# A nanobody at the helical face of a hemerythrin-like protein

The target was a hemerythrin-like domain-containing protein from Alphaproteobacteria, possibly a single domain of a longer chain. The site lay mostly on helices, where nonpolar side chains sat among charged and polar ones.

Target sequence: MDNAGEFNPIEPIPHDLLREPLIWFFAEHYRHRDVCARLSDLSRSIVFDDVALRDVYVFLDRDLPLHVIDEEDDLFPLLRRRCEPDDQIEKVLGMLSAEHANDMMDATAVKALVARALAEQSGLASFAEARSTIEPFCQQQKRHIAMENAVVLPIARHRLNELDLISLGQRLAARRGLGDPFKDAP

Starting nanobody sequence: EVQLVESGGGVVQPGGSLRLSCAASGFDIEDNAMYWYRQAAGIERELIAAIYFDILVRYVDSVKGRFTISRDNSENTMYLQMNSLRAEDTGLYYCATQEGYDFGNEPDYWGQGTLVTVSS

All structures and binding outcomes here were predicted by computation, and none was measured. Residues are numbered sequentially along each chain, not by an antibody scheme. Every substitution was in the binder, and each mutant was built from the running best and compared with it.

At the start, all three binding loops met the target. CDR1 paired with its Arg143, CDR2 covered its Met95, Ala146, Met147, Ala150 and Val151, and CDR3 reached its Phe26, Arg33, Asn149 and Arg157.

## CDR3 and the neighbouring CDR2 ring

The first mutant had glutamate in place of Phe103, whose ring had rested against the target's Leu22, Ile23, Phe26 and Arg157. By the model, it was more likely to bind, and it became the running best. Glu103 still touched Phe26 and formed a salt bridge with Arg157, while the binder's Val57 gained a backbone hydrogen bond to the target's Gln88. Pairing with the arginine's positive charge probably outweighed the lost nonpolar contact.

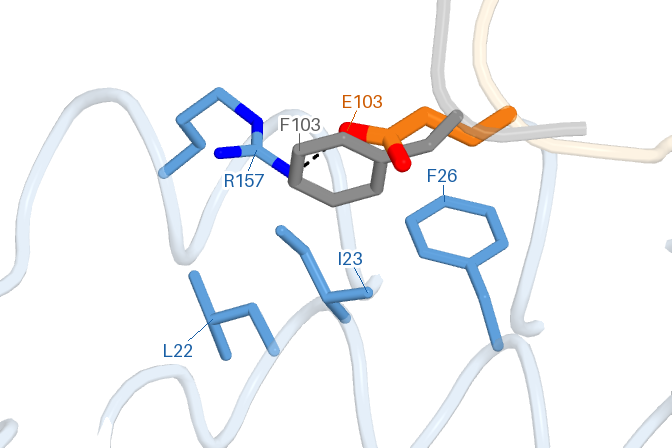
Glutamate (orange) in place of Phe103 (gray), with the target's Leu22, Ile23, Phe26 and Arg157 in blue. Each close-up shows one of several predicted models, with close polar atoms joined by dashes; the discussion ignores those that don't recur across predictions.

Next came valine in place of Tyr101 and glutamate in place of Gly104. The tyrosine had lain on the target's Ala146 and Ala150 and made a backbone hydrogen bond to Asn149; the glycine had no lasting partner. The model rated this mutant less likely to bind. Val101 kept the hydrogen bond and touched Asn149 and Ala150, Glu104 found no partner, and the binder's Asp102 lost its salt bridge to the target's Arg33. That loss may have mattered, though either substitution could have caused it.

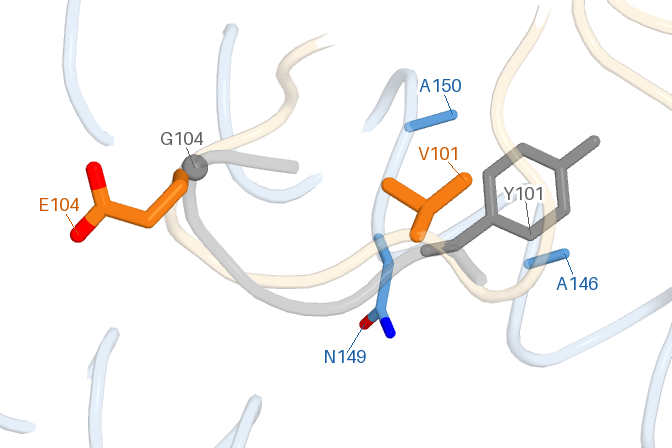
Valine in place of Tyr101 and glutamate in place of Gly104, with the target's Ala146, Asn149 and Ala150.

Leucine in place of Phe53 was combined with valine in place of Asp102. The ring had covered the target's Ala146 and Met147, and the aspartate had paired with its Arg33. Binding was far less likely by the model, which could not place the nanobody reliably. Losing either the broad aromatic surface or the charge pair could have been responsible.

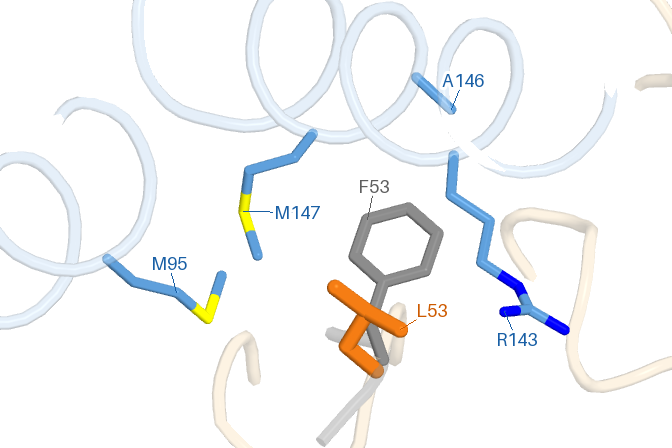
Leucine in place of Phe53, with the target's Met95, Arg143, Ala146 and Met147.

Tyrosine in place of Glu103 changed the residue that touched the target's Phe26 and paired with Arg157. This mutant was predicted to be less likely to bind. Tyr103 lay against both residues without a salt bridge; elsewhere, the binder's Asp54 gained a bridge to the target's Arg143, and Asp102 lost its own. Glutamate had now outranked two aromatic residues, suggesting that charge suited this spot better than a ring.

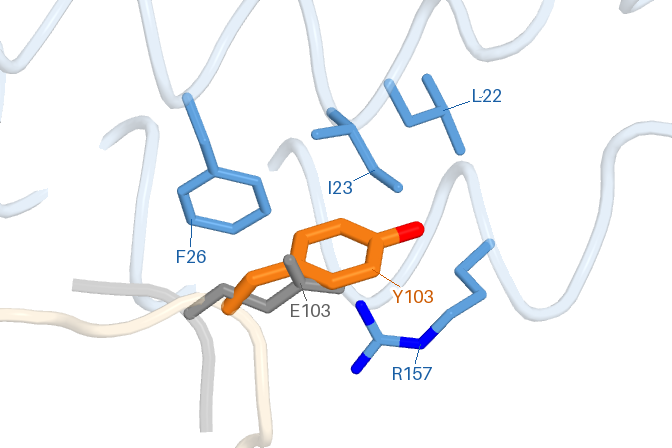
Tyrosine in place of Glu103, with the target's Leu22, Ile23, Phe26 and Arg157.

Valine in place of Tyr101 was then tried alone, where the tyrosine had met the target's Ala146, Asn149 and Ala150. The model judged it far less likely to bind and gave no dependable complex. In this setting, the large ring may have helped seat CDR3. The contacts did not explain why the drop had been milder with Glu104 present.

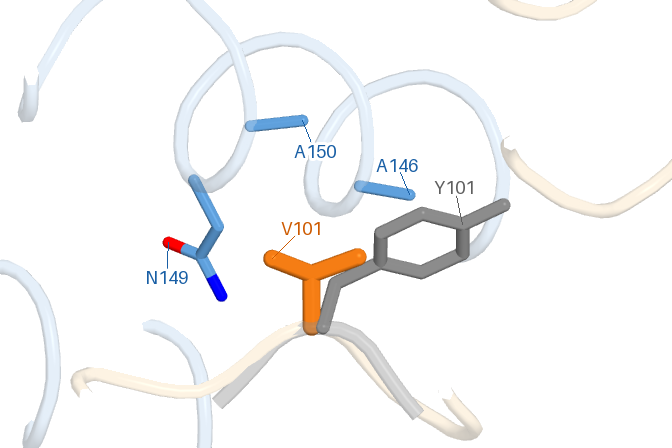
Valine in place of Tyr101, with the target's Ala146, Asn149 and Ala150.

## CDR1 and CDR3 around the target's Ala146 and Arg33

Another mutant carried isoleucine in place of the binder's Ala33 and tyrosine in place of Gly100. Neither small residue had a persistent target contact in the running best. The pair made binding more likely, by the model, and both were carried forward with Glu103. Ile33 reached the target's Ala146. Tyr100 settled against its Tyr30, Arg33 and Ile145, hydrogen bonding to Asn149 and the Tyr30 backbone. The binder also gained the Asp54 salt bridge but lost the Val57 hydrogen bond and the Asp102 bridge. Filling unused space plausibly helped, although neither substitution could be credited alone.

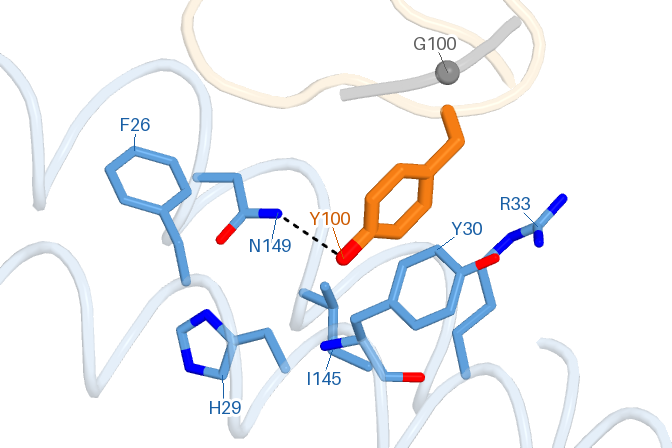
Tyrosine in place of Gly100, with target residues including Tyr30, Arg33, Ile145 and Asn149.

Glutamine in place of Glu99 came with glutamate in place of Tyr100. Glu99 had formed a salt bridge with the target's Arg33, and Tyr100 had the contacts just described. The prediction was a mutant far less likely to bind. Neither new side chain held on to the target, and the binder's Ile33 left the target's Ala146, although Asp102 regained its bridge. Moving a negative charge one position along apparently did not preserve its pairing, and the ring was lost at the same time.

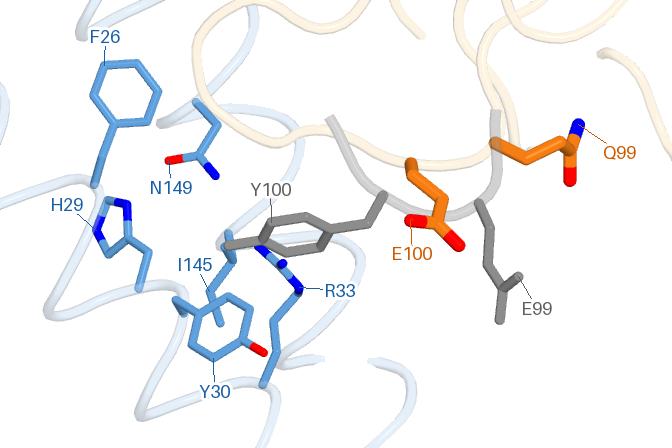
Glutamine in place of Glu99 and glutamate in place of Tyr100, with target residues including Tyr30, Arg33 and Asn149.

Phenylalanine in place of Ile33 enlarged the binder side chain touching the target's Ala146. By the model, this mutant was less likely to bind. The ring reached Met147 and Ala150 as well as Ala146, so the contacts alone did not explain the decline. It may have crowded a patch that CDR2 already occupied.

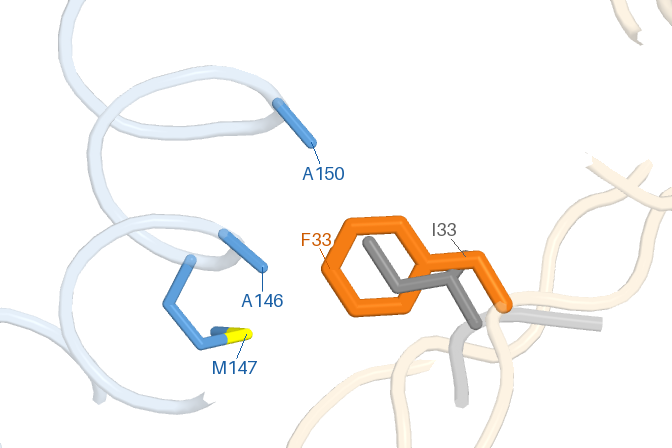
Phenylalanine in place of Ile33, with the target's Ala146, Met147 and Ala150.

## CDR2 and the surface around the target's Met147

Glutamate in place of Asp54 was paired with tyrosine in place of Arg58. The aspartate had bridged to the target's Arg143, while the arginine had only grazed its Asp87, Val151 and Ile155. The model found binding far less likely and settled on no convincing arrangement. Glutamate's extra methylene might have misplaced the charge, or tyrosine might have fitted poorly near the acidic Asp87.

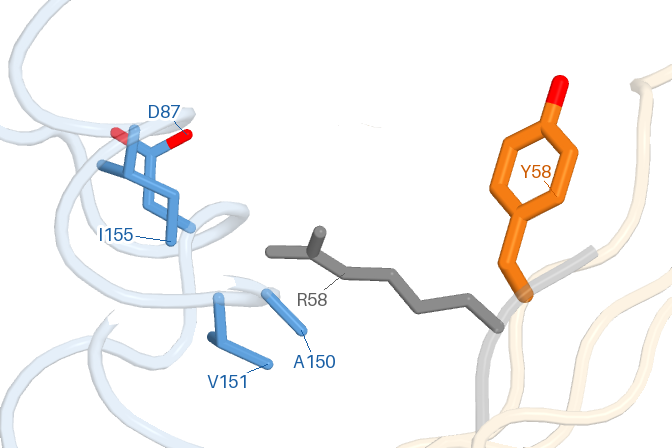
Tyrosine in place of Arg58, with the target's Asp87, Ala150, Val151 and Ile155.

Histidine in place of Phe53 altered the ring lying across the target's Arg143, Ala146 and Met147. This substitution alone left the nanobody far less likely to bind, by the model, with no trustworthy bound structure. Histidine is aromatic too, but smaller and more polar, which probably made it a poor match for alanine and methionine.

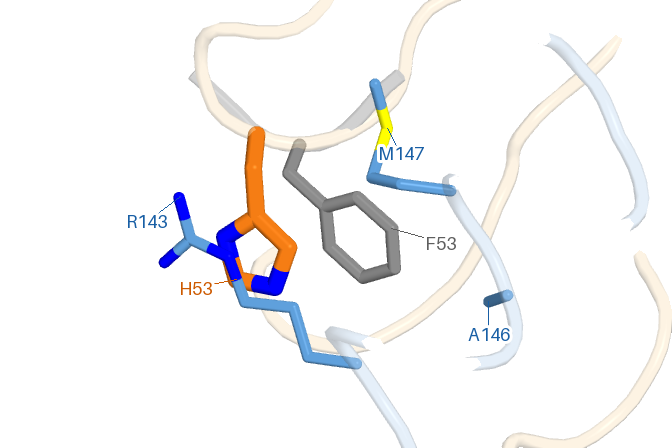
Histidine in place of Phe53, laid onto the earlier design's pose, with the target's Arg143, Ala146 and Met147.

The next mutant had valine in place of Tyr52 and glutamate in place of Asp54. The tyrosine had covered the target's Met147, Ala150 and Val151, and the aspartate had paired with Arg143. It too was computed to be far less likely to bind. Val52 kept Met147 and Val151 but missed Ala150. Glu54 made no salt bridge and merely brushed the target's Lys91, against which the binder's Ile55 now rested. Both mutants carrying Glu54 had fallen steeply, hinting that side-chain length mattered there, but neither isolated it.

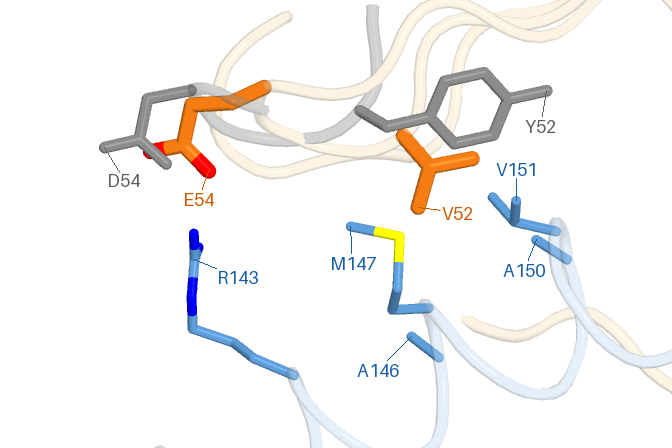
Valine in place of Tyr52 and glutamate in place of Asp54, with target residues including Arg143, Met147, Ala150 and Val151.

Valine in place of Ile55 accompanied asparagine in place of Tyr100. Ile55 had touched the target's Met95 and Met147 and made a backbone hydrogen bond to Lys91; Tyr100 had engaged its Tyr30, Arg33, Ile145 and Asn149. By the model, this mutant was about as likely to bind, and the running best stayed unchanged. Val55 preserved the isoleucine's contacts, Asn100 only skimmed Arg33, and the binder's Asp102 recovered its bridge to that arginine. The bridge may have compensated, or the tyrosine may have contributed less than its contacts suggested.

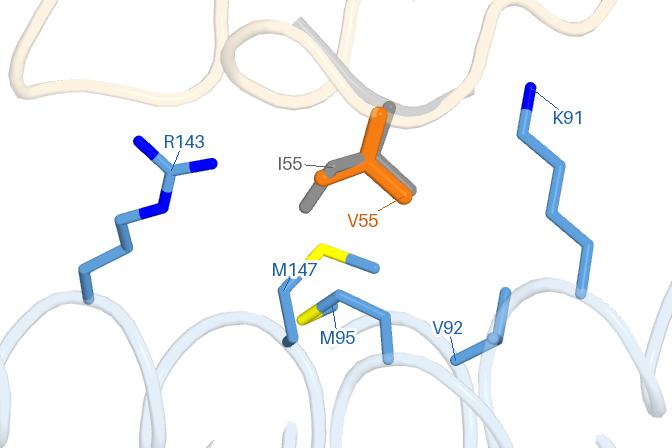
Valine in place of Ile55, with target residues including Lys91, Met95 and Met147.

## Across CDR1, CDR2 and CDR3

Aspartate in place of Ile55 was tried with tyrosine in place of Glu103. The isoleucine had met the target's Lys91, Met95 and Met147, and the glutamate its Phe26 and Arg157. Modelled binding became far less likely. Asp55 had no stable contact, and the binder's Leu56 came away from the target's Gln88 and Val151. Tyr103 touched the target's Ile23 and Phe26, with no salt bridge. Since that tyrosine alone had caused a smaller drop in an earlier design, a charge beside the methionines probably added to the cost.

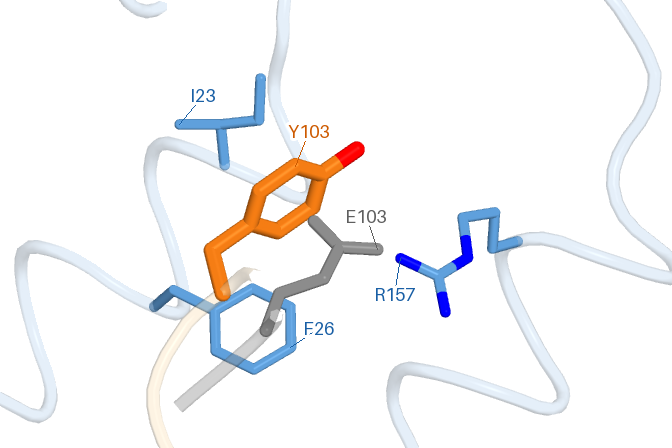
Tyrosine in place of Glu103, with the target's Ile23, Phe26 and Arg157.

Valine in place of Ile33 and tryptophan in place of Tyr52 followed. The isoleucine had touched the target's Ala146, and the tyrosine its Met147, Ala150 and Val151. The model rated the mutant far less likely to bind and left its placement uncertain. Tryptophan may have been too bulky, or valine too short, and there were no reliable contacts to distinguish these explanations.

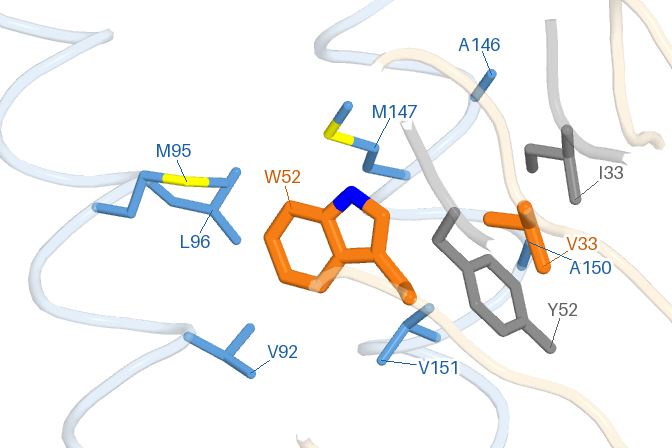
Valine in place of Ile33 and tryptophan in place of Tyr52, with target residues including Ala146, Met147, Ala150 and Val151.

Valine in place of Tyr101 was tried on the running best, where the tyrosine touched the target's Asn149 and Ala150 and made a backbone hydrogen bond to Asn149. The mutant was more likely to bind, by the model, and became the new running best. Val101 kept those contacts and added the target's Ala146, while the binder's Asp102 again paired with the target's Arg33. The same substitution had been strongly disfavored before Ile33 and Tyr100 arrived. Those larger residues may have taken over the support of the loop, leaving a space better suited to a compact side chain. A substitution's effect thus depended on the sequence around it.

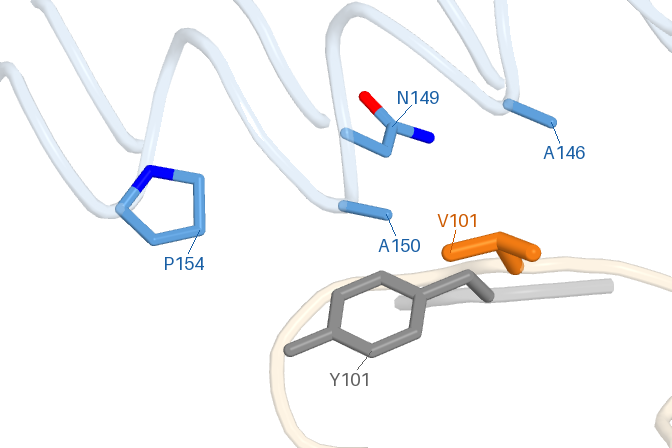
Valine in place of Tyr101, with the target's Ala146, Asn149, Ala150 and Pro154.

Serine in place of Phe53 changed the residue spanning the target's Arg143, Ala146 and Met147. Binding was predicted to be far less likely, and no well-defined complex emerged. Leucine, histidine and serine had all accompanied steep falls, the latter two on their own, suggesting a need for a large nonpolar ring.

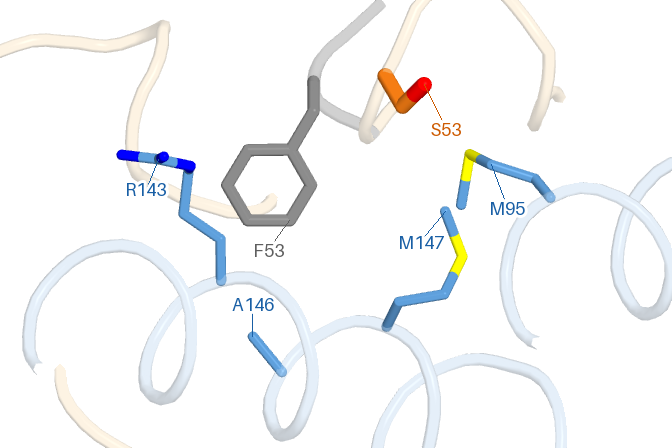
Serine in place of Phe53, with the target's Met95, Arg143, Ala146 and Met147.

Methionine in place of Tyr52 was combined with phenylalanine in place of Leu56. Both old residues had touched the target's Val151, and the tyrosine also its Met147 and Ala150. By the model, this mutant was far less likely to bind. Met52 lay on the target's Ala146 and Met147, while Phe56 stayed on Val151. The binder's Ile33 and Phe53 both lost Ala146, and Tyr100 lost the target's Lys142. New contacts with the target's Tyr30, Gln88 and Met95 apparently did not compensate. Methionine may have displaced its neighbours, though Phe56 could also have contributed.

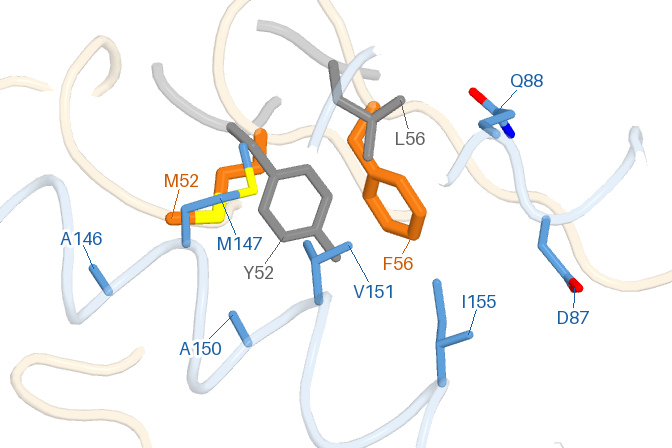
Methionine in place of Tyr52 and phenylalanine in place of Leu56, with target residues including Ala146, Met147, Ala150 and Val151.

## The whole interface

The highest-ranked design differed from the start by Ile33, Tyr100, Val101 and Glu103. By the model, it was far more likely to bind than the starting nanobody, and its interface was predicted with moderate confidence.

Final nanobody sequence: EVQLVESGGGVVQPGGSLRLSCAASGFDIEDNIMYWYRQAAGIERELIAAIYFDILVRYVDSVKGRFTISRDNSENTMYLQMNSLRAEDTGLYYCATQEYVDEGNEPDYWGQGTLVTVSS

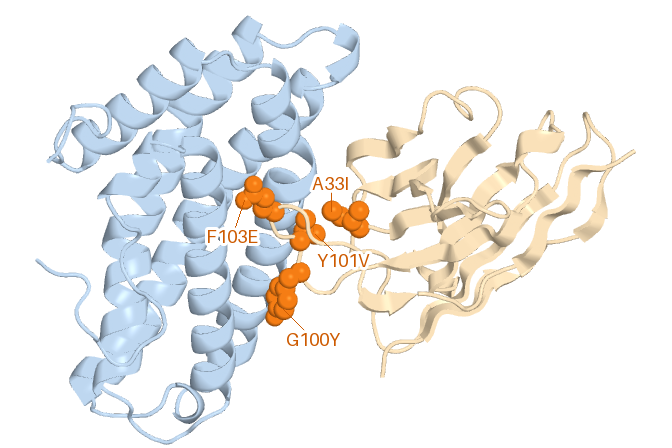
The final complex, with the target pale blue, the binder pale orange and the side chains that differ from the start as orange spheres.

The predictions favored a closely fitted nonpolar centre over the target's Met95, Ala146, Met147, Ala150 and Val151. On the binder, phenylalanine at 53 had the clearest support, and isoleucine outranked phenylalanine at 33. Tyrosine at 52, isoleucine or valine at 55 and leucine at 56 were favored, though only through paired substitutions. Valine at 101 was preferred only with Ile33 and Tyr100 present, and asparagine at 100 was tolerated alongside Val55.

Around that centre, the predictions favored acidic binder residues facing the target's arginines: Asp54 with Arg143, Asp102 with Arg33 and, most directly tested, Glu103 with Arg157. They argued against smaller or polar residues at 53 and against rings at 33 or 103. Less certainly, they disfavored a negative charge at 55, a longer acid at 54 and moving the acid from 99 to 100.